Target, the bacterial small ribosomal subunit protein bS20: MANIKSAKKRAKQSEKNRIQNLSRKTAIKTAVKKVLVAIDKKTSIEETQALLSDVAAKLARAKGKNLIHRNTASRKLSRLAKRVNKFVTEQSAQA

Starting nanobody, numbered sequentially along the chain: EVQLVESGGGLVQAGGFLRLSCELRGSFSSRGYDAWFRQAPGKEREFVAGMGVFTFYAEFVKGRFTISRDNAKSTVYLQMSSLKPEDTAIYFCARYDFSSGGDSVYDGKYWGRGTQVTVSS

The predicted pose of the binder on its target:
């Protein structure tokens, strides 16, 4: 009987953890999309840089919680930063 | 309920130094992007420096200004050196706060009222 109550408590906590982890991964995908949309719509350089910093913060948090491998986090951020740098260079050349 | 308060502006001679402060009052997340902008009379407001996980500077600032943050004091700084008369402007701090979970960066952007910096030749 005691094992049944402990198993129920662990199951509720496990489901809570799963929902939280999915939400964190969704937030990362949303943050990345915001950067890409900002580039596509030629949003201001500084706002695009702010969005990139948000992605970096979310990836760092997810890596620290072991939700994403460090190599995957580094690769995603590096690719996104290169696109932002290209955007910044292009906007500066046309100013 | 949230407020950005700039201070530290004033009159200085060319080649001089100033440190601007921006106190973040109210409920802000520990994760945000803090920025300084400036606006000279008759000109559009322009980006000076920004800080989040990455730090960015406008081309004209390179090497002269440093942005920093003290989380314990909820304060963002702009250390300005080698000031020139063309640096004369009202300096504004801004905060892009992503804590609200909003769908747009524009919903979480806040501005201070500005602080005047005047650099005499």
């Amino acid at each position: 009987m005691a094992n049944i109550k402990s198993a129920k408590k662990r199951a509720k906590q496990s489901e809570k953890n799963r929902i939280q982890n999915l939400s964190r991964k969704t937030a990362i995908k949303t943050a990345v999309k915001k950067v890409l949309v900002a580039i596509d719509k030629k949003t201001s350089i500084e706002e695009t840089q702010a969005l990139l910093s948000d992605v970096a913060a979310k990836l760092a948090r997810a890596k620290g919680k072991n939700l994403i491998h460090r190599n995957t986090a580094s690769r995603k951020l590096s690719r996104l930063a290169k696109r932002v740098n290209k955007f910044v260079t292009e906007q500066s050349a046309q100013a | 309920e949230v407020q950005l308060v700039e201070s530290g502006g004033g009159l200085v001679q060319a080649g001089g130094f100033l440190r601007l402060s921006c106190e973040l009052r109210g409920s802000f997340s520990s994760r945000g992007y803090d920025a300084w902008f400036r606006q000279a009379p008759g000109k559009e407001r322009e980006f000076v420096a920004g800080m989040g996980v990455f730090t960015f500077y406008a081309e004209f600032v390179k090497g002269r200004f440093t942005i920093s943050r003290d989380n314990a004091k909820s304060t963002v700084y702009l250390q300005m050196s080698s000031l020139k008369p063309e640096d004369t402007a009202i300096y504004f701090c801004a905060r892009y706060d992503f804590s609200s979970g909003g769908d747009s960066v524009y919903d979480g952007k806040y501005w201070g009222r500005g602080t005047q910096v005047t650099v005499s030749s």

The site was a helical surface of the target, running from Lys34 through Glu46 and Glu47 to Arg61, with small residues (Ala50, Ser53, Ala56, Ala57) flanked by Leu51 and Leu52. All three nanobody CDRs reached it, and framework residues Phe37 and Phe47 lay against the target's Glu46. All structures and changes in binding described here were computed, not measured. Edited residues always belong to the nanobody and their contact partners to the target. The starting design was the first baseline.

## Candidate 1

R31K, Y33R and F56G changed Arg31, near the target's like-charged Arg61, Tyr33, which lay on Gln49, Ala50 and Ser53, and Phe56, which touched Gln49. Computed binding went down sharply. No reliable pose emerged, perhaps because two aromatic contacts were removed while lysine preserved the repulsion.

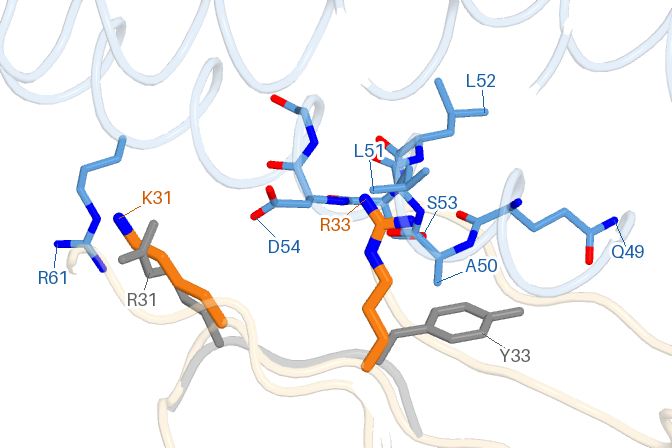
Y33R and R31K overlaid near Ala50, Ser53 and Arg61, with old side chains gray, new ones orange and target residues blue. The close-ups each come from a single predicted structure, whose polar contacts are dashed; some don't hold up in repeat predictions, and the text doesn't count them.

## Candidate 2

F54L shrank a CDR2 residue touching Leu52, Ala56 and Leu77, and V105P replaced a CDR3 contact with Leu51. Predicted affinity was much lower. The nanobody could not be placed confidently; proline may have distorted CDR3, but neither edit was tested alone.

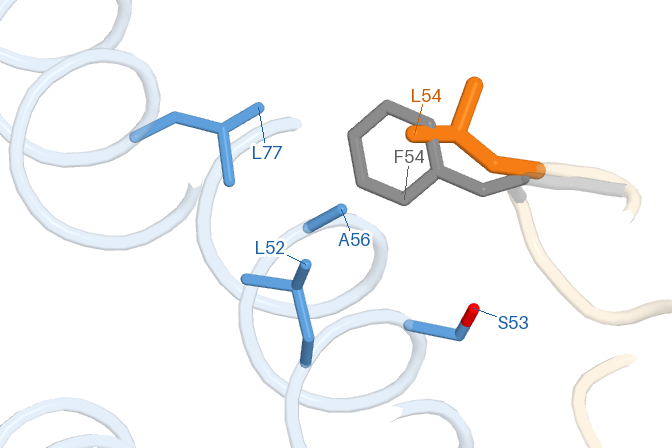
F54L overlaid near Leu52, Ala56 and Leu77.

## Candidate 3

R31L removed the charge near Arg61, Y33D replaced the ring over Ala50, and F54L again altered the Leu52 contact. The candidate was predicted to bind far worse, with no dependable pose. Aspartate would cover an alanine poorly and might repel the target's Asp54.

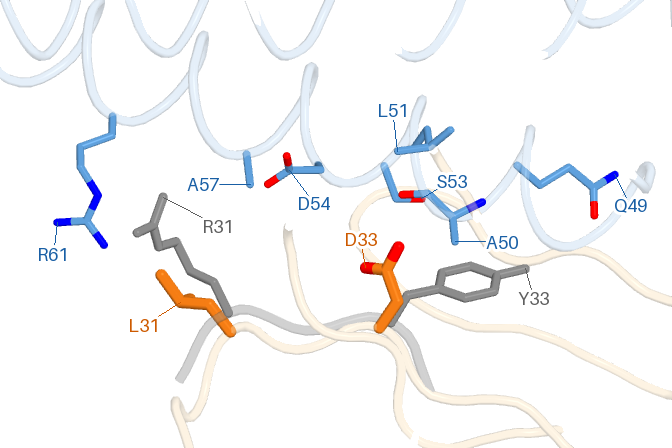
Y33D and R31L overlaid near Ala50, Asp54 and Arg61.

## Candidate 4

F54P and F98E replaced two rings, one against Leu52, Ala56 and Leu77, the other against Ala50 and Asp54. The pair was predicted to be severely damaging. The pose was uncertain, but proline could strain CDR2, and glutamate would bring a like charge toward Asp54.

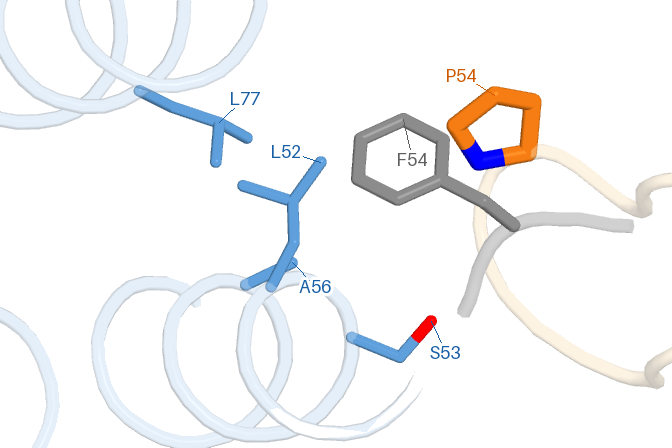
F54P overlaid near Leu52, Ala56 and Leu77.

## Candidate 5

Y33A and F98R changed Tyr33 and Phe98, which both rested on Ala50. Computed binding went down, and no firm pose was found. Arginine could in principle pair with Asp54, but that apparently did not make up for losing two rings.

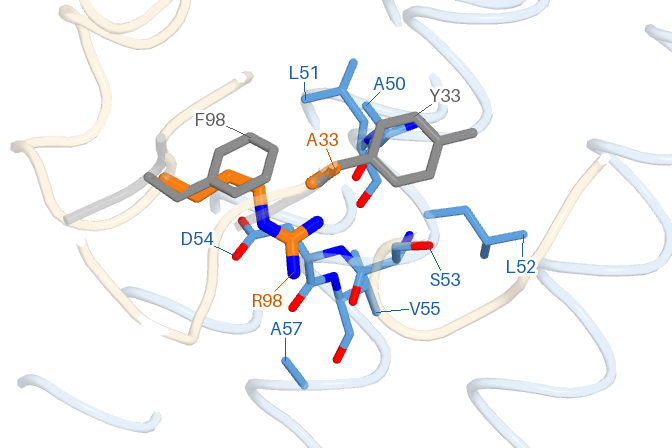
Y33A and F98R overlaid near Ala50, Ser53 and Asp54.

## Candidate 6

Y33R altered the Ala50 contact, G102E changed a glycine with no stable partner, and Y106L replaced a tyrosine that lay against Glu47 and hydrogen-bonded to it. Predicted affinity was lower. The complex was poorly defined; leucine could not have kept that side-chain bond, and arginine may have fitted Ala50 badly.

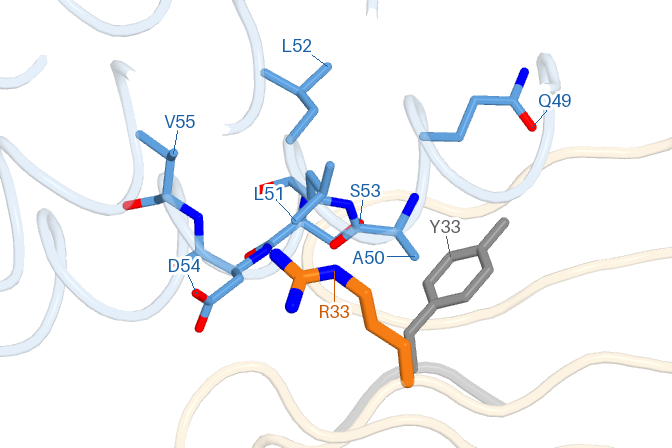
Y33R overlaid near Gln49, Ala50 and Ser53.

## Candidate 7

Y33R and Y106L replaced the tyrosines on Ala50 and Glu47, this time leaving Gly102 alone. The candidate was predicted to bind much worse, again without a trustworthy pose. These two edits were thus harmful in the model without G102E, whose apparent softening of the loss went unexplained.

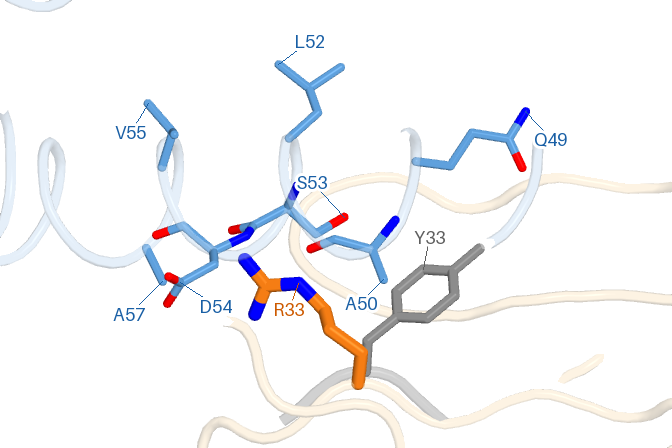
Y33R overlaid near Ala50, Ser53 and Asp54.

## Candidate 8

G52N and V53W enlarged Gly52, which grazed Ser53, and Val53, which sat on Ala56 and Ala57. K109H changed a residue with no lasting contact. Computed binding fell steeply, leaving no credible pose. Tryptophan may have been too bulky where CDR2 met the helix.

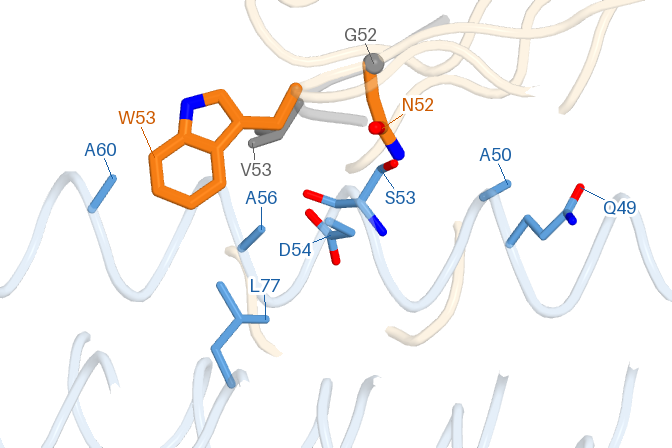
V53W and G52N overlaid near Ser53, Ala56 and Ala60.

## Candidate 9

F54L and F56V trimmed the rings against Leu52 and Gln49, while S104Q lengthened a serine that brushed Lys34. The set was predicted to be highly damaging. No pose was well supported, possibly because CDR2 gave up too much surface at once.

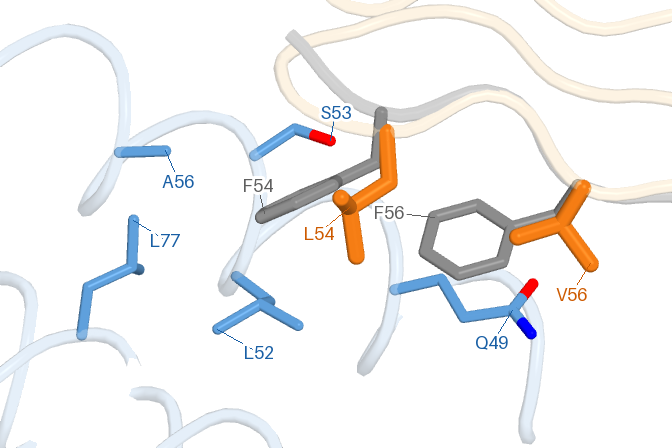
F54L and F56V overlaid near Gln49, Leu52 and Ala56.

## Candidate 10

F54L, at the contact with Leu52, Ala56 and Leu77, came with S99T and D107A, at two CDR3 positions lacking stable partners. Predicted affinity was much higher, and this became the baseline.

Leu54 no longer reached Leu77 but lay on Leu52, Ser53 and Ala56, and the backbones of both Leu54 and Val53 hydrogen-bonded to the target's Ser53. Thr99 grazed Lys58, while Ala107 had no partner. Leucine may have let CDR2 settle closer, and one fewer negative charge may have suited this acidic stretch. No edit could be credited alone, but the earlier losses with F54L probably depended on its companions.

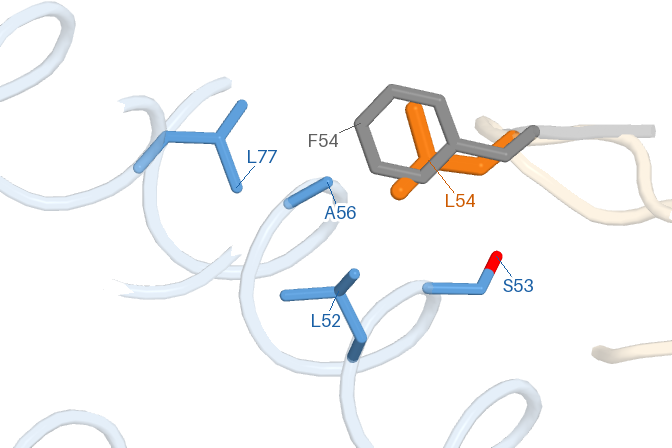
F54L beside Leu52, Ser53, Ala56 and Leu77.

## Candidate 11

L54I moved the branch point of the side chain on Leu52, Ser53 and Ala56, and S104P changed the serine at the edge of Lys34. Computed binding dropped heavily, and the pose became unreliable. Branching beside the backbone might have disturbed the bonds to Ser53, or proline might have bent CDR3.

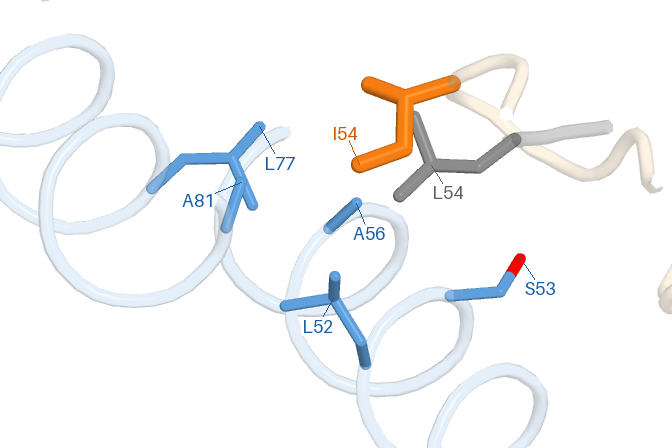
L54I beside Leu52, Ser53 and Ala56.

## Candidate 12

S104A and Y106V changed Ser104, in slight contact with Lys34, and Tyr106, which in this baseline lay on Glu47 without a hydrogen bond. The candidate was predicted to bind far worse. Ala104 gained contact with Ala31 and Lys34, whereas Val106 only skimmed Glu47. Valine may have supported the loop less well than a ring, though the contacts alone did not explain so large a loss.

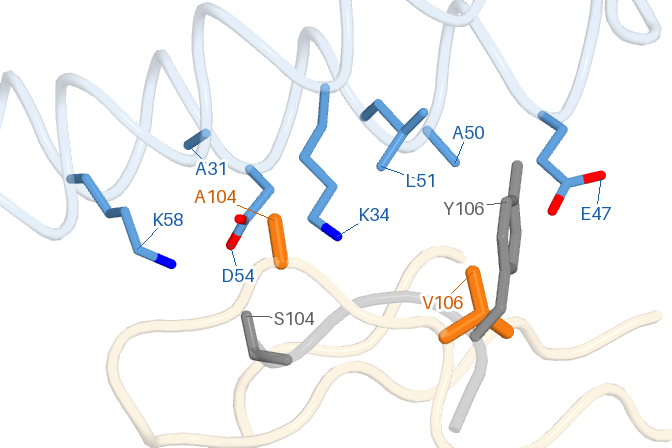
S104A and Y106V beside Ala31, Lys34 and Glu47.

## Candidate 13

Y33T and Y106Q put smaller polar residues in place of the tyrosine on Ala50 and Ser53 and the one on Glu47. Predicted affinity was far lower, with no convincing pose. Hydrogen-bonding groups seemed a poor substitute for the broad faces of the rings.

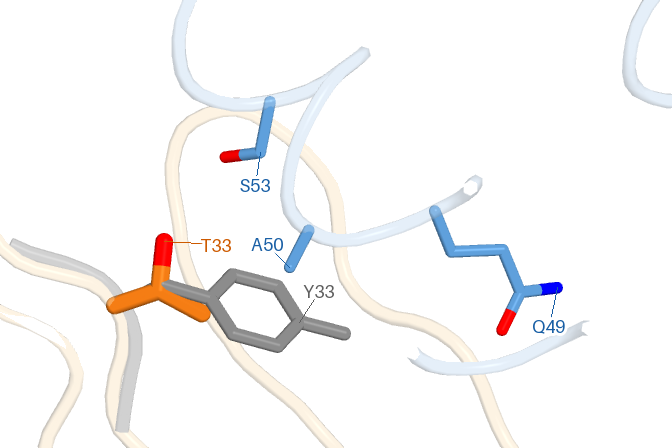
Y33T overlaid near Gln49, Ala50 and Ser53.

## Candidate 14

L54Y put a ring back at the contact with Leu52, Ser53 and Ala56, and D103N neutralized an aspartate that formed a salt bridge with Lys34. Together they were predicted to be strongly damaging. The placement was uncertain; tyrosine may have crowded CDR2 away from Ser53, and the lost charge pair could also have contributed.

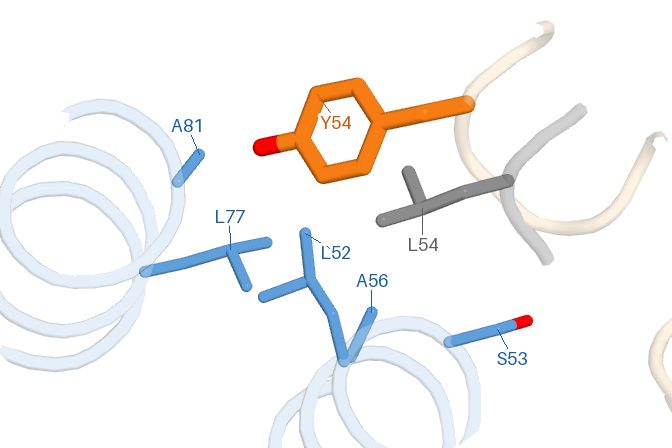
L54Y beside Leu52, Ser53, Ala56 and Leu77.

## Candidate 15

R31D reversed the charge against Arg61, G52N added a side chain next to Ser53, and Y96N replaced a ring on Ala50. Computed binding went down.

Asp31 formed a salt bridge with Arg61, and Asn52 hydrogen-bonded to Ser53. However, the pose shifted: Asn96 had no stable partner, Val53 lost its backbone bond to Ser53, and Val105 picked up Glu47. The new polar pairs apparently did not repay the disturbance at the center.

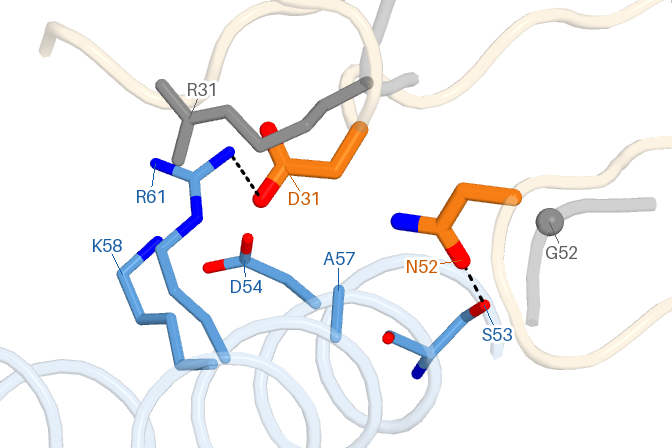
R31D and G52N beside Ser53, Ala57 and Arg61.

## Candidate 16

D103T replaced the aspartate paired with Lys34, and Y106H put a smaller ring at the Glu47 contact. The pair was predicted to be advantageous and was carried into the baseline.

Thr103 only brushed Lys34 and Val37, and His106 made slight contact with Glu47. The gains lay elsewhere: Tyr96 now rested on Glu46 and hydrogen-bonded to it, and the backbone of Phe98 bonded to Lys34. CDR3 had probably reseated in a way that outweighed the lost salt bridge.

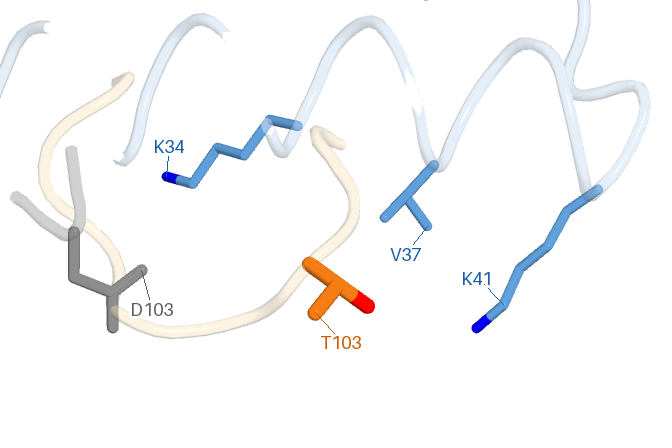
D103T in superimposed structures, near Lys34, Val37 and Lys41.

## Candidate 17

F98N replaced the ring on Ala50, Leu51 and Asp54, V105G removed a side chain on Leu51, and H106F changed the histidine skimming Glu47. The candidate was predicted to bind much worse.

Phe106 spread over Glu47, Ala50 and Leu51, but Asn98 kept only a light touch on Asp54 and lost the backbone bond to Lys34. Gly105 made only glancing contacts. One new ring seemingly could not replace two hydrophobic side chains.

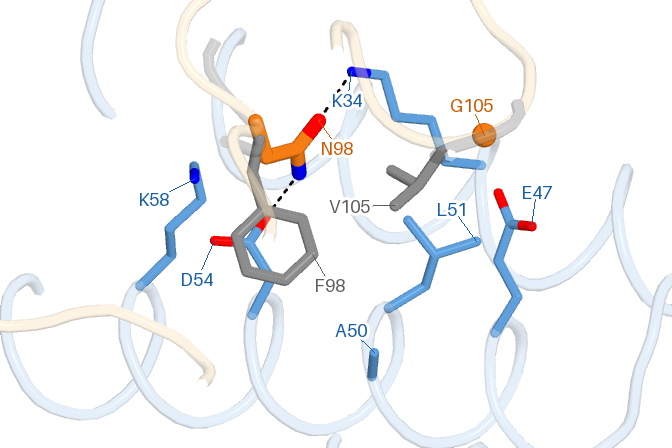
F98N and V105G beside Lys34, Ala50, Leu51 and Asp54.

## Candidate 18

R31Y removed the charge near Arg61, G52F placed a ring beside Ser53, and F56G took away the one on Gln49. Computed binding went down greatly, and no pose was reliable. Phenylalanine at 52 may have held CDR2 off the helix while Gln49 lost its cover.

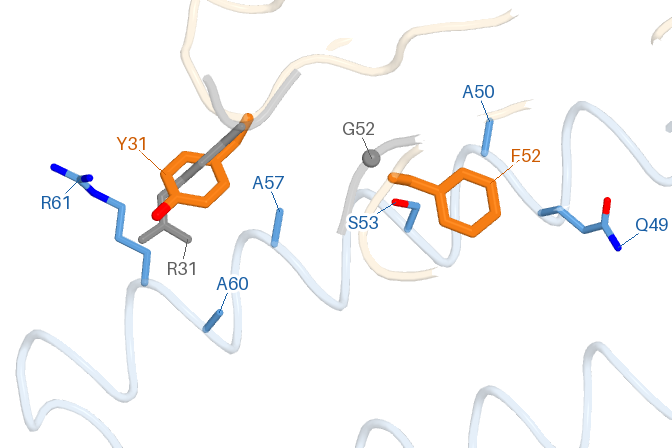
G52F and R31Y overlaid near Ser53, Ala57 and Arg61.

## What the predictions favored

The best design was candidate 16, carrying F54L, S99T, D103T, Y106H and D107A. It was predicted to bind far better than the start, with a confidently modelled interface.

Final sequence: EVQLVESGGGLVQAGGFLRLSCELRGSFSSRGYDAWFRQAPGKEREFVAGMGVLTFYAEFVKGRFTISRDNAKSTVYLQMSSLKPEDTAIYFCARYDFTSGGTSVHAGKYWGRGTQVTVSS

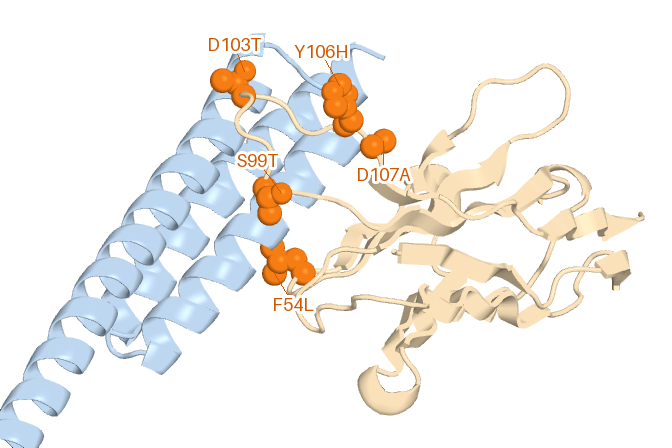
The whole final complex, with the target pale blue, the nanobody pale orange and side chains that differ from the start as orange spheres.

The predictions favored aromatic and hydrophobic cover for the target's helix: nanobody Tyr33, Tyr96 and Phe98 around Ala50, Phe98 and Val105 on Leu51, Phe56 on Gln49, and Phe37 and Phe47 on Glu46. In CDR2 they favored compact side chains, with Gly52 left bare, Val53 on Ala56 and Ala57, and Leu54 on Leu52. Hydrogen bonds ran from the backbones of Val53 and Leu54 to the target's Ser53, from those of Phe98 and Ser100 to Lys34, and from Tyr96 to Glu46.

Salt bridges appeared secondary, since the best design gave up the one to Lys34 and left Arg31 near the target's Arg61. Position 106 accepted tyrosine or histidine. Since edits always came in groups, the cautions are inferences: the predictions disfavored replacing the rings at 33, 56, 96 or 98 with small, polar or charged residues, adding bulk at 52 or 53, and putting proline into the contact loops.